The starting design is a 91-residue minibinder that lays two helices against its target, a TipAS antibiotic-recognition domain-containing protein from Methanosarcinales. Nothing here was measured: the structures and the effects on binding are all computed predictions.

Target sequence: MPKQQKSKVQELYDPFEDDGLNQYQEEVEQRWGNTEAYKQSMKRVQKMTKKEMEKMKENAELLVQNLARSMDKGIRDKEVQVLIALHYRGIQFFYNCPFEMYRELGKMYVDDPRFGVYYDRHRPGLTVFMRDAIAYFCDIRKNRA

Starting binder: MEETEEERRKRRLGLEAMKGLLLSLWFFKTKYFNDEIEERMEDEDDEEGIEEIEQLLEEFRFFLEIVMPFLDYIDEELRELDEEEEEERRR

The predicted pose of the binder on its target:
Amino acid sequence: MPKQQKSKVQELYDPFEDDGLNQYQEEVEQRWGNTEAYKQSMKRVQKMTKKEMEKMKENAELLVQNLARSMDKGIRDKEVQVLIALHYRGIQFFYNCPFEMYRELGKMYVDDPRFGVYYDRHRPGLTVFMRDAIAYFCDIRKNRA
Amino acid sequence: MEETEEERRKRRLGLEAMKGLLLSLWFFKTKYFNDEIEERMEDEDDEEGIEEIEQLLEEFRFFLEIVMPFLDYIDEELRELDEEEEEERRR
């Protein structure tokens, strides 16, 4: 077999892998590898093509942008609630997240400033808007089986 | 201030939901990153490709530096909830 020299990409990647990527991968598997969320997410992602992943990334970005544009319509607006339903379906693709759990996820977006900075960069107040829109989404389904 | 039993249950649901989200994002970002690196390792080196890889590496490092401490926090909170529930069962 011919010997291959390291590419410039490999030269950039090797130090990054040594800087902690392997450590993080081992830690995540060791700590959470037995959880249902880990197992379900791993199986779903492993089957994705690059094209599917790029489309999902684009759709997720568009979803947040569309929510930001729609904030003035209110949390109960039909178009806002369609966007929230799409957000919910996106989560359900990866792992089982019942409505009550989804409601509490929405609350955590506000309670942890790490997410607040991300959403509010699109438009100030978006994180709180999402929490309230998710709460409404869950409320109108609480009375249906 | 003490949480009620219902408040603790809801907090557990939120923590579990966020953990699921973060693990899902971790798998997605990791696979996307690894697939990109593998594809580019087979290509000829050029300056534009190298800059794109450097940006990809930096973005993924930033993602890891946010997600890992957050997962640690969630696990710590869940352990505290487990301890509180076990103490109530002993009463």
């Amino acid at each position: 077999m011919p010997k291959q020299q390291k590419s410039k990409v490999q030269e950039l990647y090797d130090p990054f892998e040594d800087d902690g990527l392997n450590q993080y991968q081992e830690e995540v598997e060791q700590r959470w590898g037995n959880t249902e969320a880990y197992k379900q997410s791993m199986k779903r992602v492993q089957k994705m093509t690059k094209k599917e992943m790029e489309k999902m990334k684009e759709n997720a970005e568009l979803l947040v942008q569309n929510l930001a544009r729609s904030m003035d319509k209110g949390i109960r607006d039909k178009e806002v609630q369609v966007l929230i339903a799409l957000h919910y379906r996106g989560i359900q693709f990866f792992y089982n997240c019942p409505f009550e759990m989804y409601r509490e996820l929405g609350k955590m977006y506000v309670d942890d400033p790490r997410f607040g900075v991300y959403y509010d960069r699109h438009r100030p107040g978006l994180t709180v808007f999402m929490r309230d829109a998710i709460a409404y989404f869950c409320d109108i389904r609480k009375n249906r089986a | 201030m003490e949480e009620t039993e219902e408040e603790r249950r809801k907090r557990r649901l939120g923590l579990e939901a966020m953990k699921g989200l973060l693990l899902s994002l971790w798998f997605f970002k990791t696979k996307y990153f690894n697939d990109e690196i593998e594809e580019r390792m087979e290509d000829e080196d050029d300056e534009e490709g190298i800059e794109e890889i450097e940006q990809l590496l930096e973005e993924f490092r930033f993602f890891l530096e946010i997600v890992m401490p957050f997962l640690d926090y969630i696990d710590e909170e869940l352990r505290e909830l487990d301890e509180e529930e076990e103490e109530e069962r002993r009463r």

The binder's first helix runs from a hydrophobic patch around target M101, L105 and F115, past target Y38 and F94, to target M53 and K50. Its second helix returns along target L12, F16, Y24 and W32. Each mutant below alters the current lead, the best binder so far, and is compared with it.

## Mutant 1: positions 18, 31 and 64

M18→F/K31→I/L64→V comes out behind the starting design in the prediction. Binder F18 keeps the methionine's contacts with target L105, M108 and F115 but misses target Y109. Binder I31 and V64 retain their partners, while binder L57 and F60 lose target F16. Thinner hydrophobic packing in both regions may explain the decline.

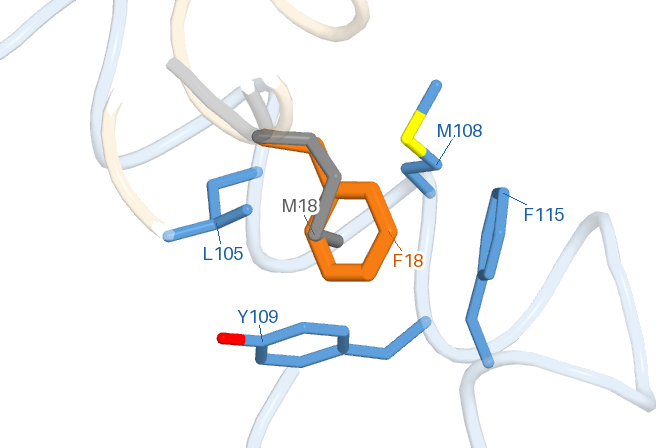
M18→F, with the old side chain in gray, the new one in orange, and target L105, M108, Y109 and F115 in blue. These views use one predicted model apiece and draw its polar contacts as dashes; the text counts only contacts that most of the models share.

## Mutant 2: positions 17, 22 and 27

A17→S/L22→A/F27→W leaves predicted affinity about the same and is not kept. The serine adds a hydrogen bond to target Y95, and the tryptophan adds one to the backbone of target Y38. The short alanine, however, no longer reaches target F115, so gains and losses may cancel.

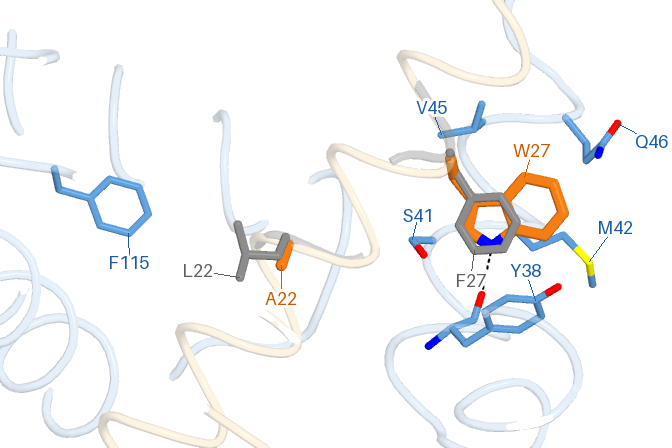
F27→W and L22→A, with target Y38, S41, M42, V45 and F115.

## Mutant 3: positions 17, 24 and 27

For A17→G/S24→E/F27→Y, the predicted effect is negative. Glycine removes the methyl group that rested against target M101 and L105. Glutamate gives up the serine's hydrogen bond to target S41 and puts a charge against target F94 and Y95. Either could be costly, whereas the tyrosine keeps the old ring's contacts and adds target Q46.

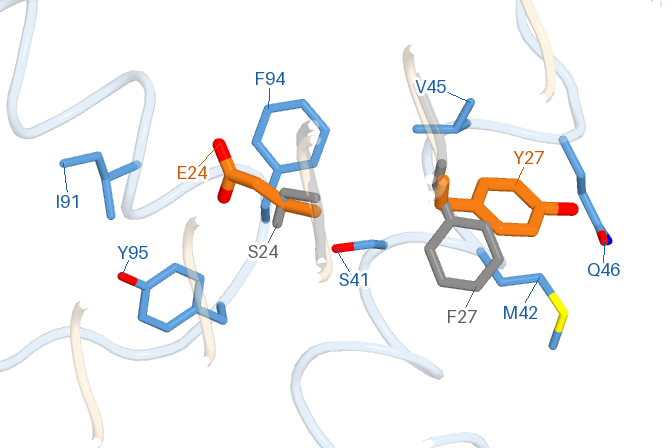
F27→Y and S24→E, with target S41, M42, V45, Q46, F94 and Y95.

## Mutant 4: positions 13, 21 and 75

L13→R/L21→F/D75→F comes out level in the prediction, so the starting design stays. Arginine, with its long aliphatic stem, preserves the leucine's contacts. Binder F21 exchanges target Y95, L105 and Y109 for target F115. Binder F75 lies against target R31 and W32, where the added packing may offset the aspartate's lost salt bridge and hydrogen bond.

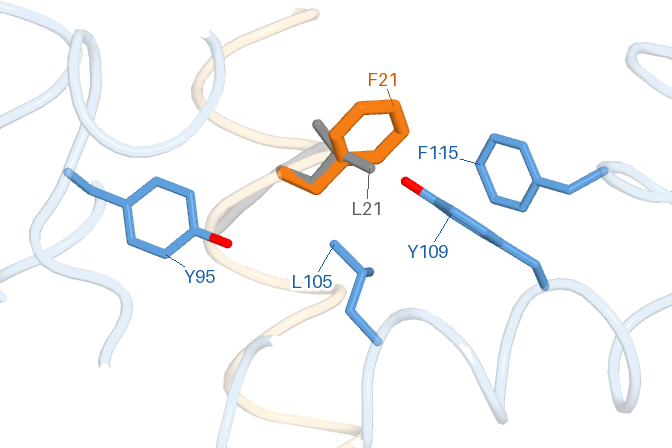
L21→F, with target Y95, L105, Y109 and F115.

## Mutant 5: positions 19, 68 and 72

With K19→R/M68→I/D72→K, predicted affinity is higher, and this becomes the current lead. Binder D72 paired with target R31 but sat near the like charge of target E27. Lysine reverses that arrangement and also lays its long chain against target R31 and W32, a plausible source of the gain.

Binder I68 keeps only target Y24, giving up target E27, V28 and W32, and binder R19 merely grazes the surface. Since the mutations arrive together, their contributions remain uncertain.

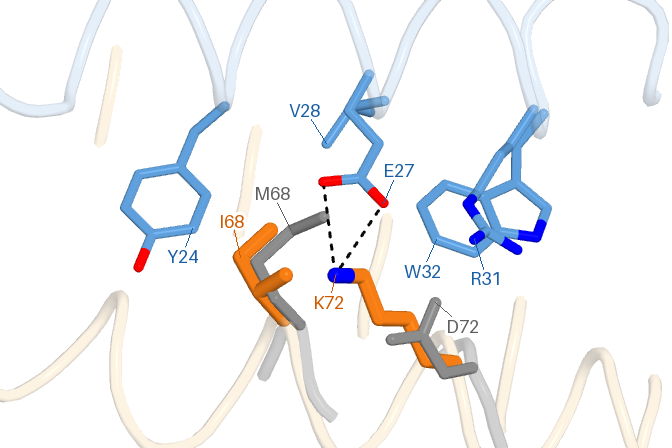
M68→I and D72→K, with target Y24, E27, V28, R31 and W32.

## Mutant 6: positions 18, 39 and 68

The predicted effect of M18→Y/E39→D/I68→M is roughly neutral, and the current lead stands. The tyrosine reaches target Y109 and hydrogen bonds to the backbone of target F115, while aspartate preserves the salt bridge to target K50. Restoring methionine recovers target E27, V28 and W32. Extra contacts evidently need not improve a design.

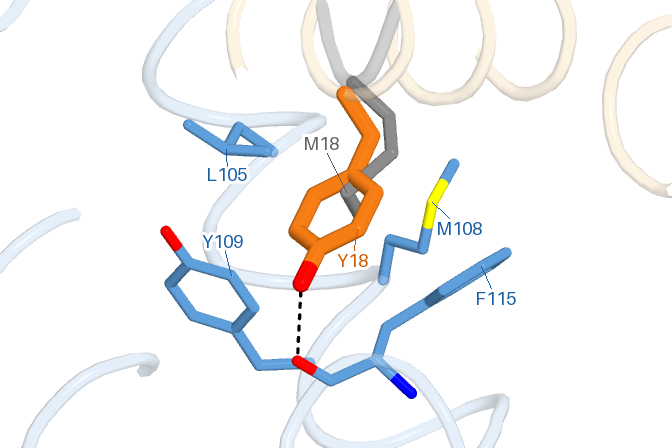
M18→Y, with target L105, M108, Y109 and F115.

## Mutant 7: positions 13, 17 and 33

L13→V/A17→F/F33→D comes out far behind in the prediction. Aspartate abandons the hydrophobic cluster of target Y13, F16 and L21, and valine loses target E100 and E104. Binder F17 reaches target C97 but loses the backbone hydrogen bond to target Y95. Binder R9 and K10 also lose their partners, suggesting that the bulky ring displaces the start of the helix.

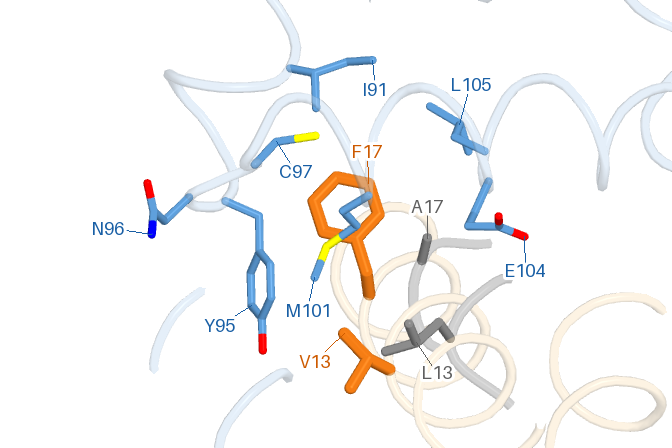
A17→F and L13→V, with target Y95, C97, M101, E104 and L105.

## Mutant 8: positions 23, 44 and 64

Predicted affinity is lower for L23→F/E44→H/L64→F. Binder F23 adds target A37, binder F64 adds target L21, and loop position 44 stays out of steady contact. Meanwhile, binder L57 and R61 lose target F16. The larger rings may disturb neighboring packing, though the contacts offer no clear cause.

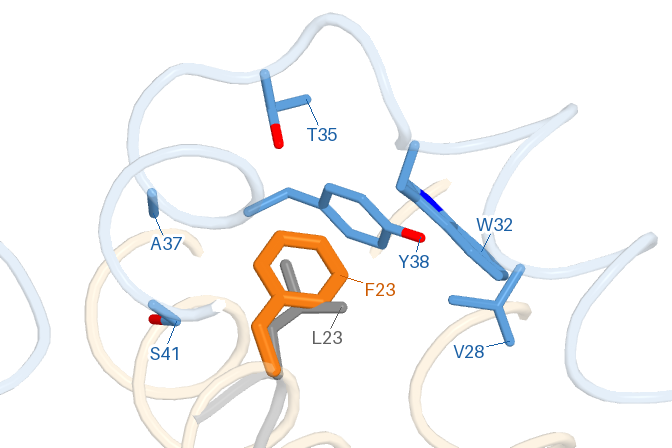
L23→F, with target W32, A37 and Y38.

## Mutant 9: positions 17, 28 and 64

A17→W/F28→W/L64→M has a strongly negative predicted effect. Binder W28 and M64 keep their predecessors' partners. Binder W17 gains a hydrogen bond to the backbone of target N96 but loses the one to target Y95, and binder R9 and K10 again part from target E100 and E104. The resemblance to mutant 7 suggests too little room at position 17, although neither mutant isolates it.

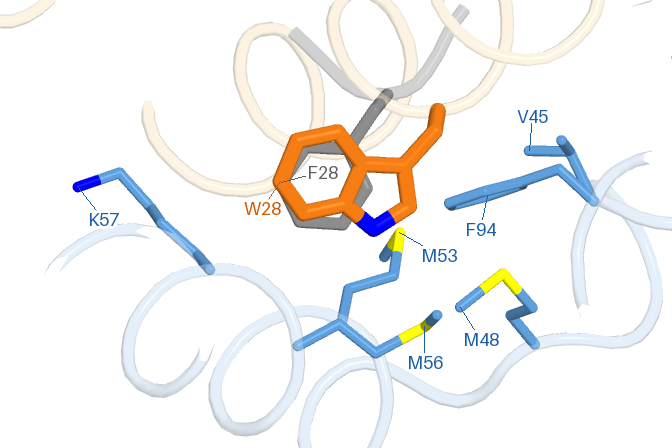
F28→W, with target M48, M53, M56, K57 and F94.

## Mutant 10: positions 27, 35 and 73

F27→N/D35→F/Y73→F comes out ahead in the prediction and is carried forward as the current lead. Asparagine still touches target Y38, M42 and V45, and it hydrogen bonds to the backbone of target Y38 and to target S41, previously the partner of binder S24. An amide seems well suited to this partly polar site.

Where binder D35 only brushed target M53, phenylalanine settles against target T49, K50 and M53. Binder F73 loosens its contact with target R114, so positions 27 and 35 are the likelier contributors.

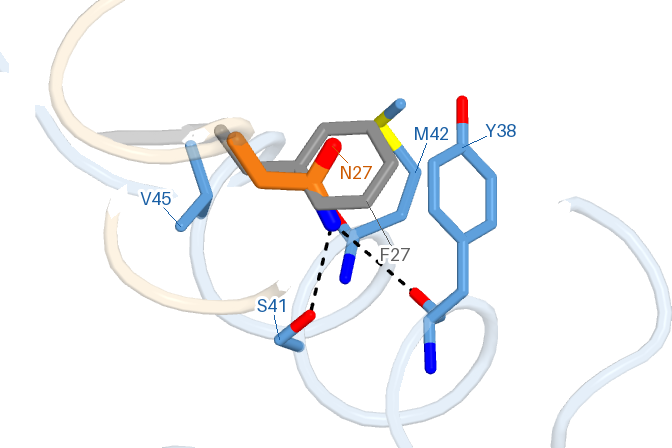
F27→N, with target Y38, S41, M42 and V45.

## Mutant 11: positions 29, 41 and 50

Predicted affinity hardly moves with K29→E/M41→R/I50→E, which is set aside. Binder E29 makes a new salt bridge to target K57, and binder R41 trades contact with target Q10 for a hydrogen bond to the backbone of target Y13. Binder E50 largely surrenders the isoleucine's packing against target K8 and L12, perhaps cancelling those polar gains.

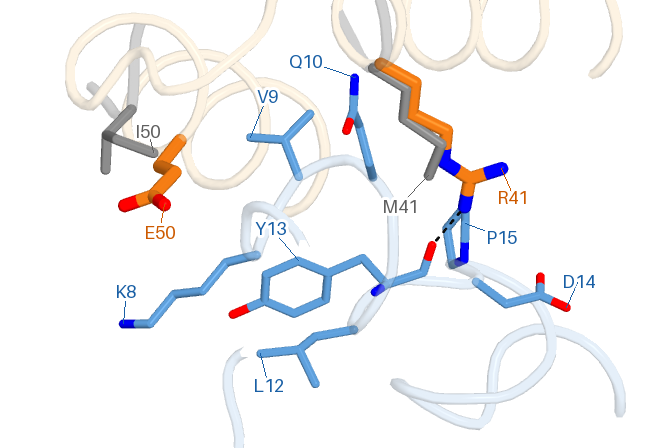
M41→R and I50→E, with target K8, V9, Q10, L12 and Y13.

## Mutant 12: positions 16, 21 and 54

E16→L/L21→D/E54→R roughly ties with the current lead in the prediction and is not adopted. Aspartate loses target Y109 and F115 but stays against target L105 and hydrogen bonds to target Y95, which may compensate for placing a charge in hydrophobic surroundings. Binder position 16 still only skims target M101, and position 54 still touches target L12.

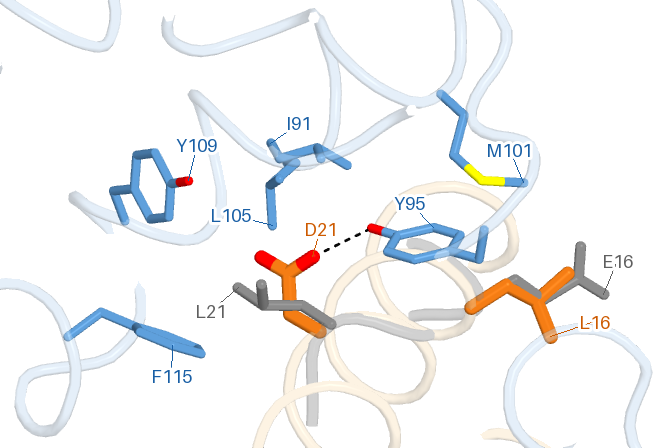
L21→D and E16→L, with target Y95, M101, L105, Y109 and F115.

## Mutant 13: positions 24, 25 and 68

The predicted effect of S24→W/L25→V/I68→E is negative. Glutamate keeps target Y24 but approaches target E27, where repulsion is likely. Tryptophan puts a large ring against target F94 and Y95, in a space that may favor the small serine. Valine loses only a faint contact with target F115.

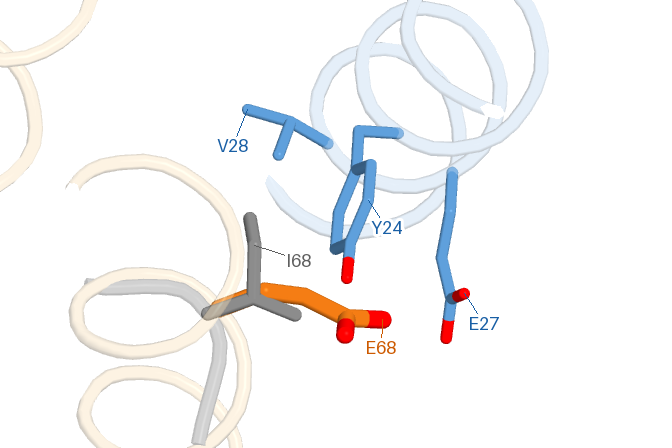
I68→E, with target Y24, E27 and V28.

## Mutant 14: positions 14, 15 and 61

G14→V/L15→K/R61→M falls behind in the prediction. Valine presses against target E104 and M108, which glycine scarcely met, while binder M18 loses target L105 and Y109. The added side chain may prop the helix away from this patch. Lysine also forfeits the leucine's contact with target M108, and binder position 61 switches from target F16 to Y24.

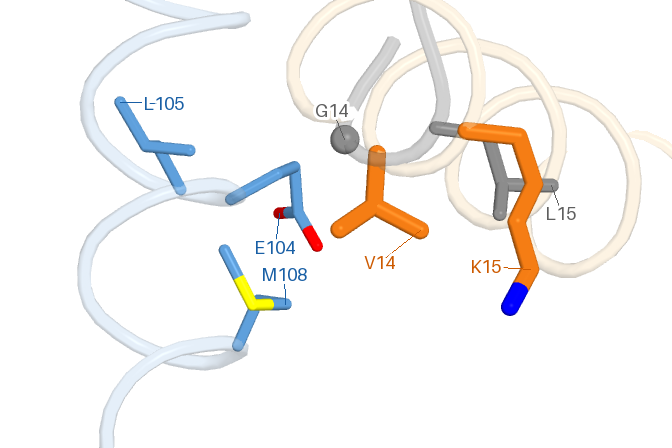
G14→V and L15→K, with target E104, L105 and M108.

## Mutant 15: positions 31, 39 and 73

K31→Q/E39→D/F73→S has essentially no predicted effect, leaving the current lead in place. Glutamine keeps target V45 and M53 but loses the hydrogen bond to the backbone of target Q46. Aspartate still pairs with target K50, and serine gains a hydrogen bond to target R114. These exchanges appear to balance.

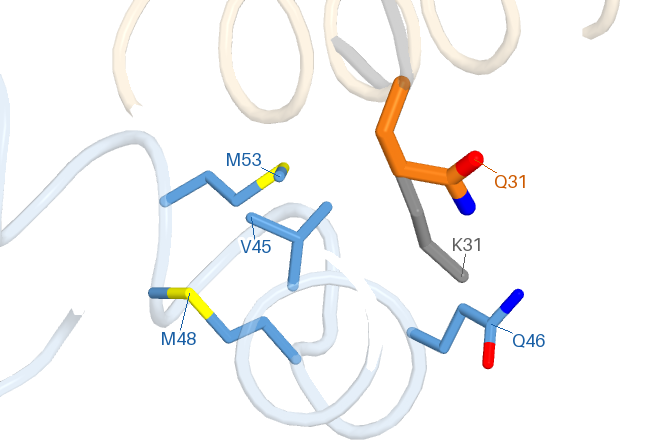
K31→Q, with target V45, Q46, M48 and M53.

## Mutant 16: positions 39, 41 and 70

With E39→K/M41→L/F70→M, predicted affinity is about unchanged, and the mutations are not kept. Lysine replaces the salt bridge to target K50 with a like-charge pair, leucine loses target Y13, and methionine loses target D112. The contacts do not explain why this costs so little, though exposed salt bridges often contribute only weakly.

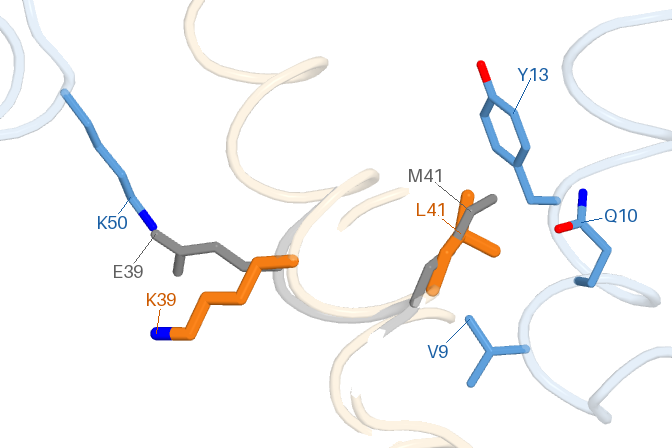
M41→L and E39→K, with target V9, Q10, Y13 and K50.

## Mutant 17: positions 23, 24 and 32

For L23→S/S24→Y/Y32→V, predicted affinity is much lower. Serine loses the leucine's contact with target W32. Valine keeps only target M53, giving up target K50 and the hydrogen bond to target E54. Binder Y24 adds bulk beside target F94 without finding a new partner. Lost packing and crowding may both contribute.

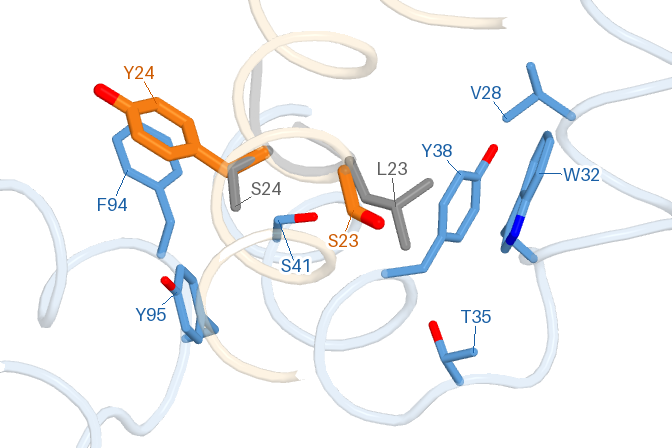
L23→S and S24→Y, with target W32, Y38, S41, F94 and Y95.

## The resulting design

The best design is mutant 10, which comes out far ahead of the start in the prediction and has a confidently modelled interface. It carries K19→R/F27→N/D35→F/M68→I/D72→K/Y73→F.

Final binder: MEETEEERRKRRLGLEAMRGLLLSLWNFKTKYFNFEIEERMEDEDDEEGIEEIEQLLEEFRFFLEIVIPFLKFIDEELRELDEEEEEERRR

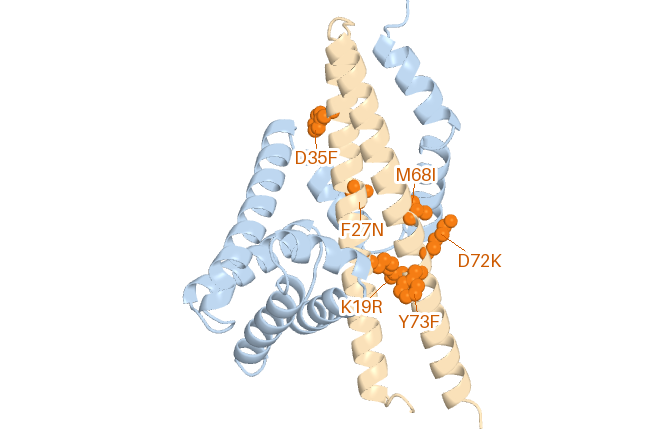
The final complex, with the target in pale blue, the binder in pale orange, and side chains that differ from the start as orange spheres.

## What this target wants

The predictions favor a broad hydrophobic interface, although grouped mutations make each positional preference an inference. Binder M18 covers the patch around target L105, binder L23 meets target W32, binder F28 and Y32 adjoin target M53, and binder F33, L57 and F60 gather around target F16. Small residues appear to suit binder positions 14, 17 and 24, where the best design has glycine, alanine and serine.

The predicted gains come with a hydrogen-bonding amide at binder position 27, an aromatic ring at 35, and a lysine at 72 that reaches target E27 and W32. Binder positions 21, 39 and 41 accept quite varied chemistry.

The predictions argue against bulk at binder positions 14 and 24, and especially against large rings at 17. They also disfavor designs that place an acid at 68 beside target E27, or that strip the large hydrophobic side chains from 23, 32 and 33.